Target, the toxin RelE: MAFRVEFSELAAEEFRKLDKPVRERIARKLQTVALNPSRYLTRLSSVEAFKLRVGNYRAIVDVAWEQKMIYVLSVGHRSTVYR
Binder, the starting design, a minibinder of 94 residues: SKKKLKKFKKVVKEFVKILKKLAKKLKKEKQAYKDIKKFIEILEKGARGGIEAMRELLRENLEAQRRLLQILDDTGNDEGINLYVMLHRLVFYQ

Computed backbone of the complex, before any changes:
């Protein structure tokens, strides 16, 4: 059963500002991940925080496994290394 | 509830600690330093006011959150990203 995807207020604002083709790519990736999150997500060093790469963009996501929810907390361009 | 508040204060304390360390490393990056210091102010104010106050402060400061997350991502500060996620979970979930 697919996990439900919910955007934070910040992530929703960021998502709306993206060009349509980029939005569509990110939405398709999230739908794919939501069908089987354990297959596609690799944990960071603590509680279930993940970075999901989509081309030149990344999404920061949190997974609530018991509620079968994926929370998208931020969507942004993968910028150059700071300095 | 008391357990959640205790965890919330611990997460905020650790987040402030990591951000102060990062600000030190980025002293010469004027805008990044300012952005980190702004978010530390938000965290400290929210910790004094509790979970509901933090929720409102975060909702009022979307751009501060966006800028901080960009800095954490750009510097590879995965600990900072994890603490942001833990804070968001404590403040907004359920």

RelE is the toxin half of a bacterial toxin-antitoxin pair. The binder lies against a site with two characters. One part is a target helix carrying Glu9, Leu10, Glu13 and Glu14, an acidic face with a greasy residue in it. The other is a set of target strands and loops that mixes hydrophobic residues (Leu44, Val47, Ala49, Ile60, Leu73), the acids Glu48 and Asp62, the bases Lys51, Arg58 and Arg83, and the aromatic rings of Tyr71 and Tyr82.

In the starting design, binder helix 4 runs past the acidic helix and on towards the target's C-terminal end. Leu62 of the binder rests against Glu9 and Leu10, Arg66 lies against Glu14, and Asp73 forms salt bridges with Lys51 and Arg58. Binder helix 5 covers the strands: Val85 sits among Ala49, Asp62 and Leu73, while Arg89 pairs with Glu48 and Asp62. At the edge, Glu29 and Ala32 of the binder touch Tyr82.

The structures and the effects on binding described here all come from a structure prediction model, and none has been measured. Each mutant below is made from the best design so far, and replaces it only if it is predicted to be better.

**Mutant 1: Asn82Gly**

Binder residue 82 is in helix 5, near the target's loop around residues 44 to 49. The swap Asn82Gly removes a polar side chain entirely. Does the interface miss it?

Prediction: no, the mutant is predicted to bind more tightly, and it becomes the best design so far. Asn82 only grazes Leu44, Ser45 and Ala49 of the target. Gly82 makes equally light contact, now with Val47 and Ala49, and the binder's Asp78 gains a contact with Leu44. A likely reason is size: the asparagine takes up room without earning a firm partner. Glycine usually loosens a helix, but that cost does not decide the prediction here.

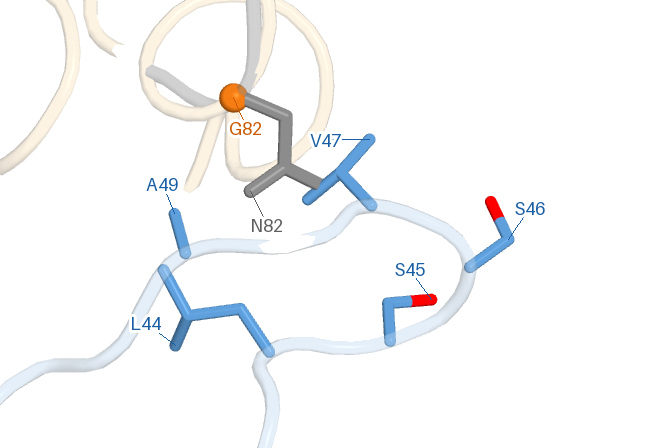
Close-up of Asn82Gly beside target residues Leu44, Ser45, Ser46, Val47 and Ala49, with the old side chain in gray, the new one in orange and the target's residues in blue. In every panel, a dashed line is a polar contact in that particular model; the description keeps to bonds found in a majority of the models.

**Mutant 2: Leu62Tyr**

Binder residue 62 is in helix 4, facing the target's acidic helix. Leu62Tyr trades a compact greasy side chain for a larger aromatic one with a hydroxyl group. Is that a good exchange?

Prediction: the effect is negative, so the best design so far keeps Leu62. The result is instructive because the contact list looks richer. Leu62 touches Glu9 and Leu10 of the target; Tyr62 touches both and adds a hydrogen bond to Glu9. The contacts therefore do not explain the loss. The extra bulk of tyrosine may cost something they do not show.

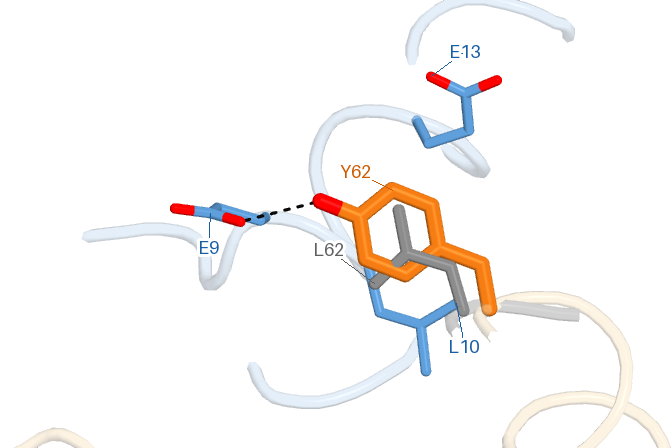
Close-up of Leu62Tyr beside target residues Glu9, Leu10 and Glu13.

**Mutant 3: Arg66Leu**

One turn further along helix 4, binder residue 66 also faces the acidic helix. Arg66Leu replaces a long, positively charged side chain with a neutral, hydrophobic one. What happens to binding?

Prediction: a large loss, and Arg66 stays. The arginine lies against Glu14 of the target. Leu66 still touches Glu14 and also reaches Leu10, so contact as such is not what goes missing. What does go missing is the positive charge, and the likely reason for the loss is that this acidic stretch of the target favors one.

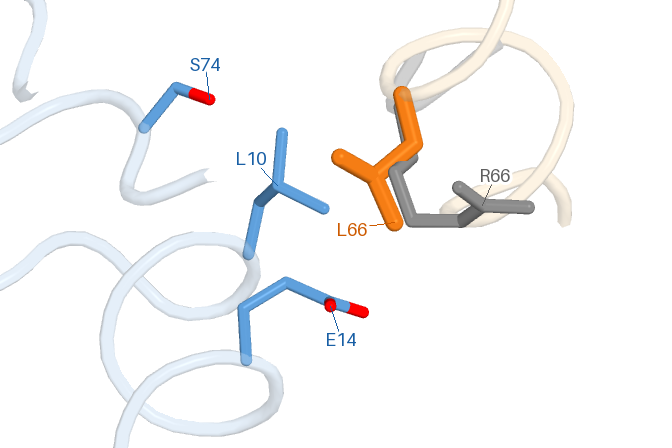
Close-up of Arg66Leu beside target residues Leu10, Glu14 and Ser74.

**Mutant 4: Leu26Met**

Binder residue 26 is in helix 1, at the edge of the interface near the target's Tyr82. Leu26Met exchanges one hydrophobic side chain for another that is more flexible. Does the difference register?

Prediction: hardly at all. The mutant comes out about level with the best design so far, which is kept. Leu26 rests against the ring of Tyr82, and Met26 does the same. Both are greasy and similar in size, which probably explains why the swap is close to neutral.

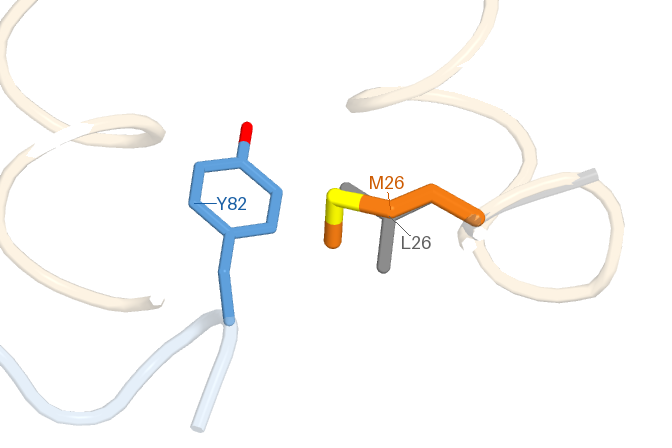
Close-up of Leu26Met beside target residue Tyr82.

**Mutant 5: Arg66Lys**

This swap returns to binder position 66 in helix 4. Arg66Lys keeps the positive charge but changes the group that carries it. Is charge enough?

Prediction: about enough. Binding is computed to be roughly unchanged, and the best design so far keeps its arginine. Arg66 lies against Glu14 of the target, whereas Lys66 makes only light contact with Leu10 and Glu14. Even with that looser touch, the lysine holds its own. Set beside the large predicted loss for Arg66Leu, this suggests that the positive charge matters more here than the closeness of the contact.

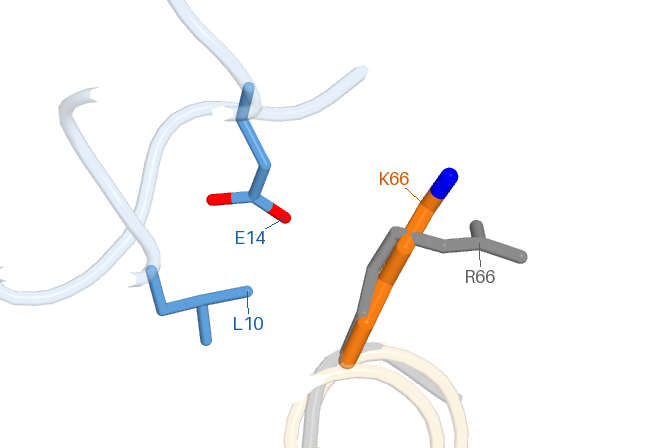
Close-up of Arg66Lys beside target residues Leu10 and Glu14.

**Mutant 6: Val85Ile**

Binder residue 85 is in helix 5, over the target's strands. Val85Ile adds a single carbon to a hydrophobic side chain. Does a little more grease help?

Prediction: the swap is computed to be unfavorable, and Val85 remains. Valine touches Ala49, Asp62 and Leu73 of the target, and isoleucine touches the same three. The contacts give no reason for the loss. One possibility is that the space is already well filled, so that the added carbon crowds it.

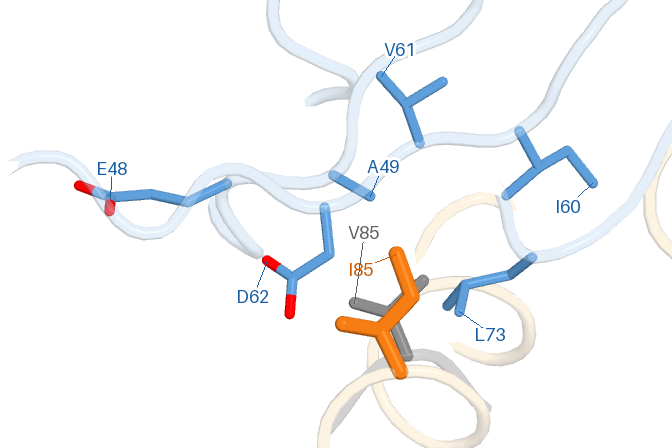
Close-up of Val85Ile beside target residues Glu48, Ala49, Ile60, Val61, Asp62 and Leu73.

**Mutant 7: Leu69Phe**

Binder residue 69 sits in the middle of helix 4, between the acidic helix and the strands of the target. Leu69Phe puts a broad aromatic ring where a smaller side chain was. Does the wider reach pay?

Prediction: this mutant is expected to bind more weakly, so Leu69 is kept. Leu69 touches Ile60 of the target. Phe69 touches Ile60, Leu10 and Ser74, and elsewhere the binder's Arg59 and Arg89 gain salt bridges with Glu9 and Glu48, while Asp78 reaches Ser45. Against this, the binder's Ile81 loses its contact with Ile60. The gains outnumber the losses, so the count does not explain the result. The ring's size may disturb the neighboring fit, as the loss at Ile81 hints.

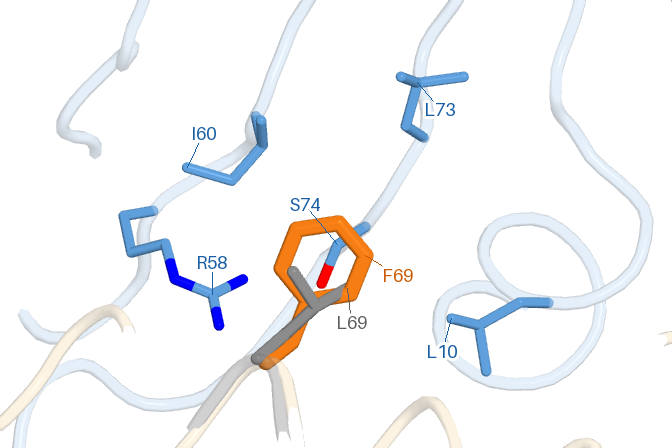
Close-up of Leu69Phe beside target residues Leu10, Arg58, Ile60, Leu73 and Ser74.

**Mutant 8: Asp74Leu**

Binder residue 74 is near the end of helix 4, by the target's loop from Ser79 to Tyr82. Asp74Leu turns a charged side chain into a hydrophobic one. Which does this loop prefer?

Prediction: neither, clearly. The mutant is about equal to the best design so far, which carries on with Asp74. The aspartate has a hydrogen bond to Ser79 and touches Tyr82. Leu74 gives up the hydrogen bond but spreads over Ser79, Thr80, Val81 and Tyr82. Other binder contacts disappear: Glu29 with Tyr82, Gln70 with the backbone of His77, and Asp73 lying against Arg58. New hydrophobic contact may roughly offset the lost polar ones.

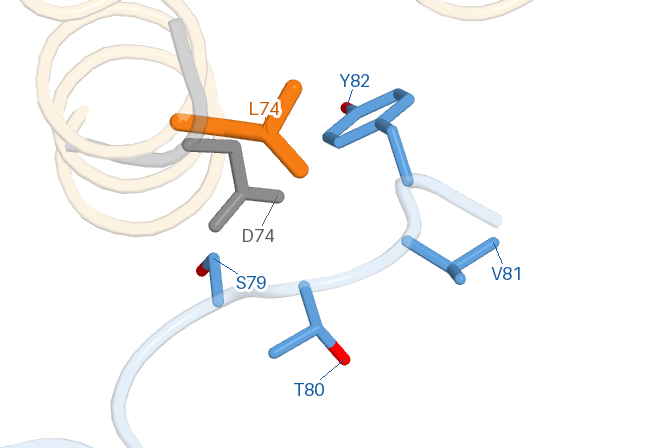
Close-up of Asp74Leu beside target residues Ser79, Thr80, Val81 and Tyr82.

**Mutant 9: Tyr93Arg**

Binder residue 93 is in the loop after helix 5, close to the C-terminus. Tyr93Arg replaces an aromatic side chain with a long, positively charged one. Does the target have a use for it?

Prediction: yes, there is a predicted gain, and Arg93 joins Gly82 in the best design so far. Tyr93 lies against the ring of Tyr71 on the target. Arg93 keeps that contact and adds a salt bridge with Asp62. The likely reason is the new pairing of opposite charges, gained without giving up the old neighbor.

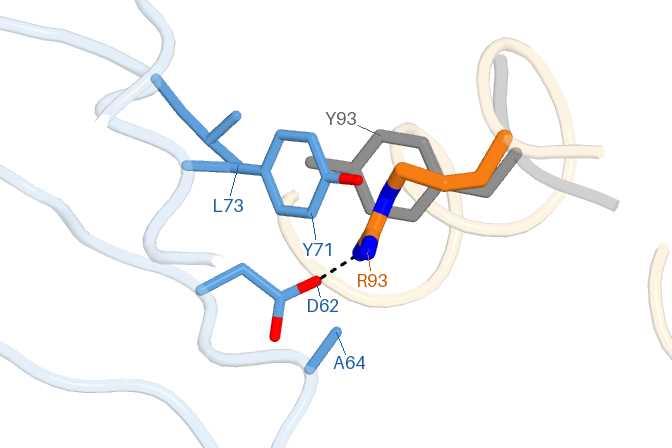
Close-up of Tyr93Arg beside target residues Asp62, Ala64, Tyr71 and Leu73.

**Mutant 10: Gly82Asn**

Gly82Asn puts asparagine back at binder position 82 in helix 5, now with Arg93 present. Does the side chain do better in this setting?

Prediction: no, the effect is negative, and Gly82 stays. Gly82 brushes Val47 and Ala49 of the target. Asn82 does more on paper, touching Glu48 and making a hydrogen bond to the backbone of Ala49. However, the binder's Arg89 loses its hydrogen bond to the backbone of Glu48. The new side chain may win its contacts partly at its neighbor's expense. Either way, glycine is favored over asparagine in both backgrounds.

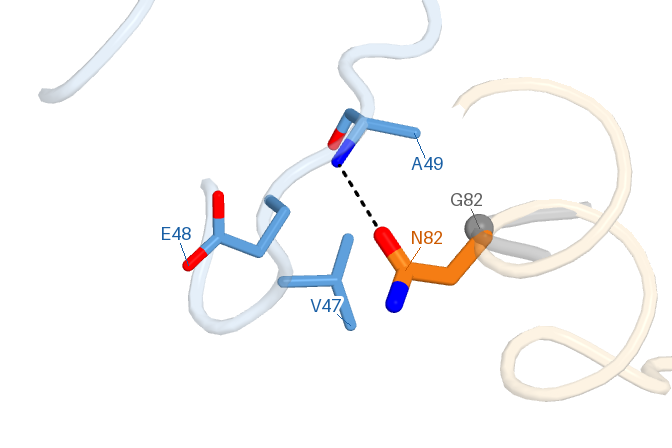
Close-up of Gly82Asn beside target residues Val47, Glu48 and Ala49.

**Mutant 11: Arg89Gln**

Binder residue 89 is in helix 5, near two acids of the target. Arg89Gln keeps a polar side chain but drops its charge. Can polarity stand in for charge?

Prediction: not here. The mutant is predicted to bind more weakly, and Arg89 is retained. The arginine forms a salt bridge with Asp62 of the target and a hydrogen bond to the backbone of Glu48. Gln89 merely grazes Asp62, although the binder's Arg93 picks up a contact with Ala64. Loss of the positive charge beside an acid is the likely cause.

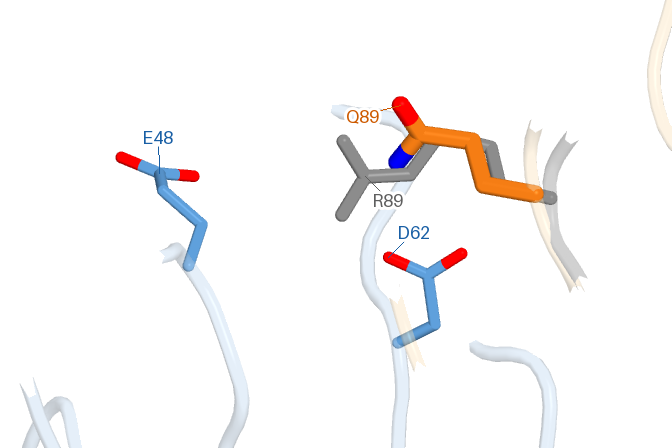
Close-up of Arg89Gln beside target residues Glu48 and Asp62.

**Mutant 12: Leu69Lys**

Back at binder position 69, in the middle of helix 4, Leu69Lys puts a charged side chain in place of a hydrophobic one. The target's acidic helix is close by. Is that enough to make lysine welcome?

Prediction: far from it; the predicted loss is large, and Leu69 stays. Lys69 does find a salt bridge with Glu14, but the contact with Ile60 goes and the whole binder shifts on the target. Leu62 loses Glu9 and Leu10, and Arg66 loses Glu14. New backbone hydrogen bonds link the binder's Asp73, Asp74 and Gly76 to Ser79, Val81 and Arg78. The likely reason is that a charge fits poorly in a spot that had been hydrophobic.

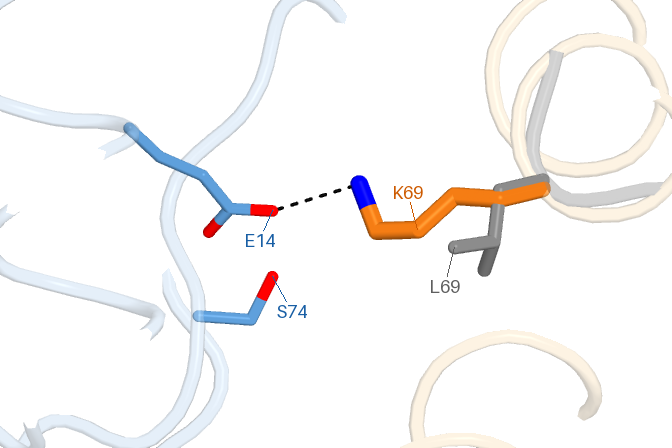
Close-up of Leu69Lys beside target residues Glu14 and Ser74, with the old binder laid onto the new pose.

**Mutant 13: Arg59Asn**

Binder residue 59 is in helix 3, at the margin of the site near the target's Glu9. Arg59Asn removes a positive charge and shortens the side chain. Does this arginine matter as others do?

Prediction: apparently not, since binding is computed to be about the same. The best design so far keeps Arg59. Both arginine and asparagine make only slight contact with Glu9. With so little engaged to begin with, there is probably little to lose.

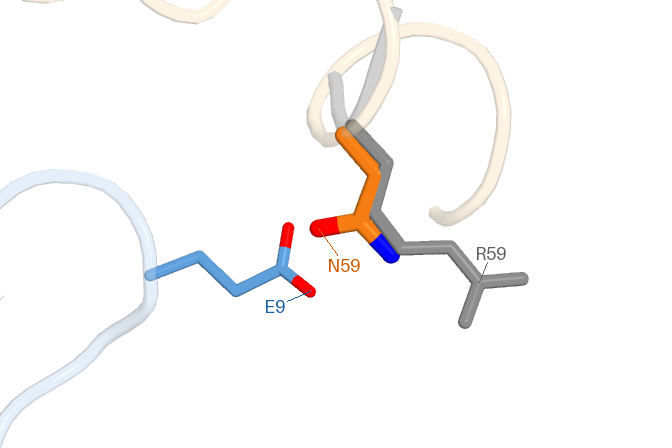
Close-up of Arg59Asn beside target residue Glu9.

**Mutant 14: Asp74Tyr**

Asp74Tyr brings an aromatic ring to binder position 74, near the end of helix 4. Can a ring make more of the Ser79 to Tyr82 loop?

Prediction: no real change, and Asp74 is carried forward. The aspartate's hydrogen bond to Ser79 is lost, while Tyr74 lies against Thr80, Val81 and Tyr82. The binder's Gln31 and Gln70 now touch Tyr82, and Asp35 forms a hydrogen bond to it, but Gln70 loses its hydrogen bond to the backbone of His77. Gains and losses seem to balance, much as they do with leucine.

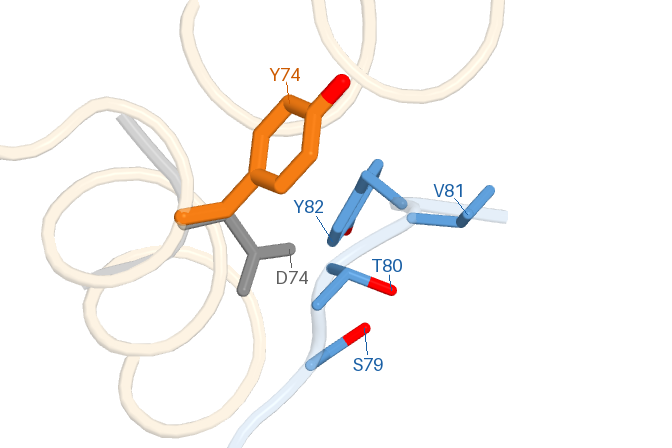
Close-up of Asp74Tyr beside target residues Ser79, Thr80, Val81 and Tyr82.

**Mutant 15: Asp74Glu**

Asp74Glu keeps the negative charge at binder position 74 and lengthens the side chain by one carbon. Does the added length matter?

Prediction: the two are nearly indistinguishable, so the best design so far is unchanged. Glu74 has no hydrogen bond to Ser79, but it touches Ser79 and Tyr82 of the target, and the backbones of binder residue 74 and Tyr82 now share a hydrogen bond. This position appears tolerant of charge, grease and aromatic bulk alike.

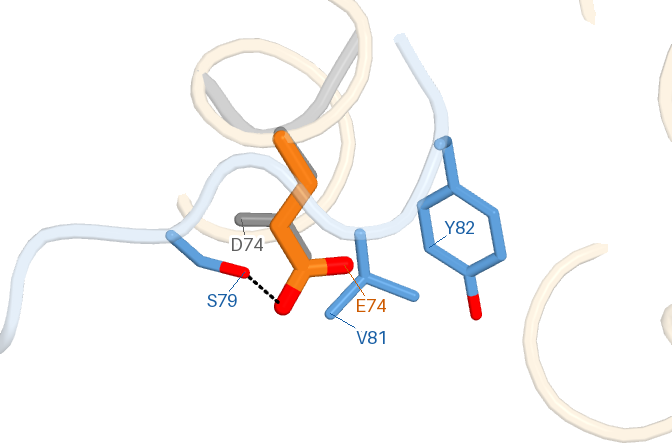
Close-up of Asp74Glu beside target residues Ser79, Val81 and Tyr82.

**Mutant 16: Arg93Phe**

Arg93Phe places an aromatic side chain in the binder's C-terminal loop, where the arginine now sits. Is a ring against the target's Tyr71 a fair substitute?

Prediction: it is computed to be unfavorable, and Arg93 stays. Phe93 touches Met69 and Tyr71 of the target, and the binder's His88 also reaches Tyr71. The salt bridge between Arg93 and Asp62 is gone. That lost charge pairing is the likely reason, in keeping with the predicted gain when arginine replaced tyrosine here.

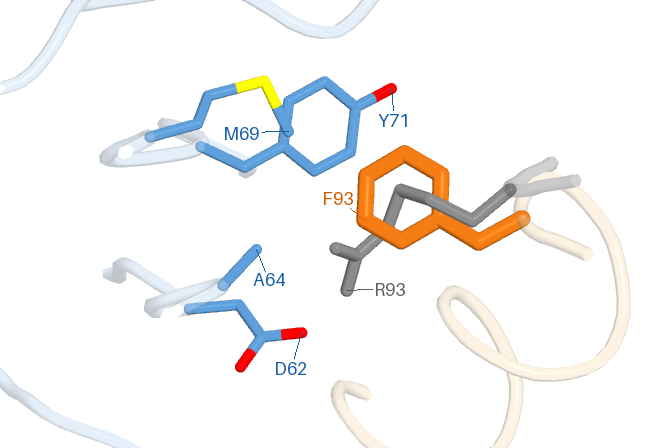
Close-up of Arg93Phe beside target residues Asp62, Ala64, Met69 and Tyr71.

**Mutant 17: Glu29Gln**

Binder residue 29 is in the loop after helix 1, next to the target's Tyr82. Glu29Gln removes a negative charge and leaves the shape almost the same. Does the charge do any work?

Prediction: little, if any; the mutant is about level with the best design so far, which keeps Glu29. Glutamate and glutamine both rest against Tyr82. That ring carries no charge to pair with, which probably explains the indifference.

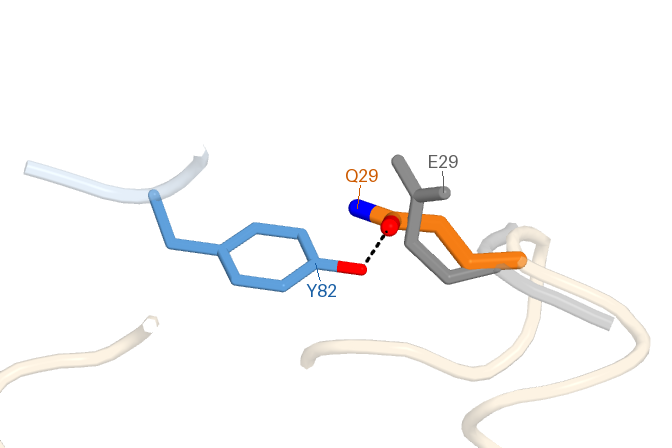
Close-up of Glu29Gln beside target residue Tyr82.

**The best design overall**

The best design overall is the start with two swaps, Asn82Gly and Tyr93Arg. It is predicted to bind far more tightly than the start.

Final design: SKKKLKKFKKVVKEFVKILKKLAKKLKKEKQAYKDIKKFIEILEKGARGGIEAMRELLRENLEAQRRLLQILDDTGNDEGIGLYVMLHRLVFRQ

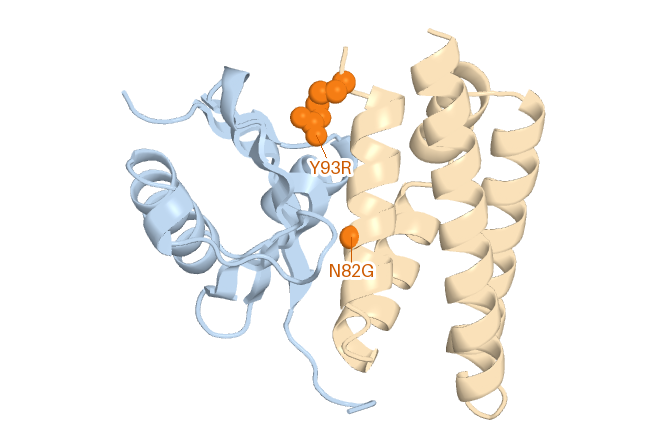
The whole final complex, with the target in pale blue, the binder in pale orange and the side chains that differ from the start as orange spheres.

**What this target wants from a binder**

The predictions favor positive charge where the target is acidic. Binder position 66, by Glu14, does about equally well with arginine or lysine and badly with leucine. Position 89 favors arginine over glutamine beside Asp62, and position 93 favors arginine over tyrosine or phenylalanine, reaching the same acid. Not every arginine counts: at position 59, which barely meets Glu9, asparagine serves as well.

Between these charges, the predictions favor hydrophobic side chains of modest size. Leucine is best of those tried at 62 and 69, and valine at 85. Larger replacements are predicted to be worse even when they add contacts, and a lysine at 69 is much worse. At position 82, glycine is preferred to asparagine.

Around Tyr82 the demands are loose. Positions 26, 29 and 74 accept the swaps tried with little predicted change. Asp73 of the binder, which pairs with Lys51, Arg58 and Arg83 in the final design, looks important from its contacts, but no swap tests it.

What to avoid, then, is removing a positive charge that faces Glu14 or Asp62, burying a charge near Ile60, or enlarging a side chain that already fits. A longer list of contacts is not by itself a sign of a better binder.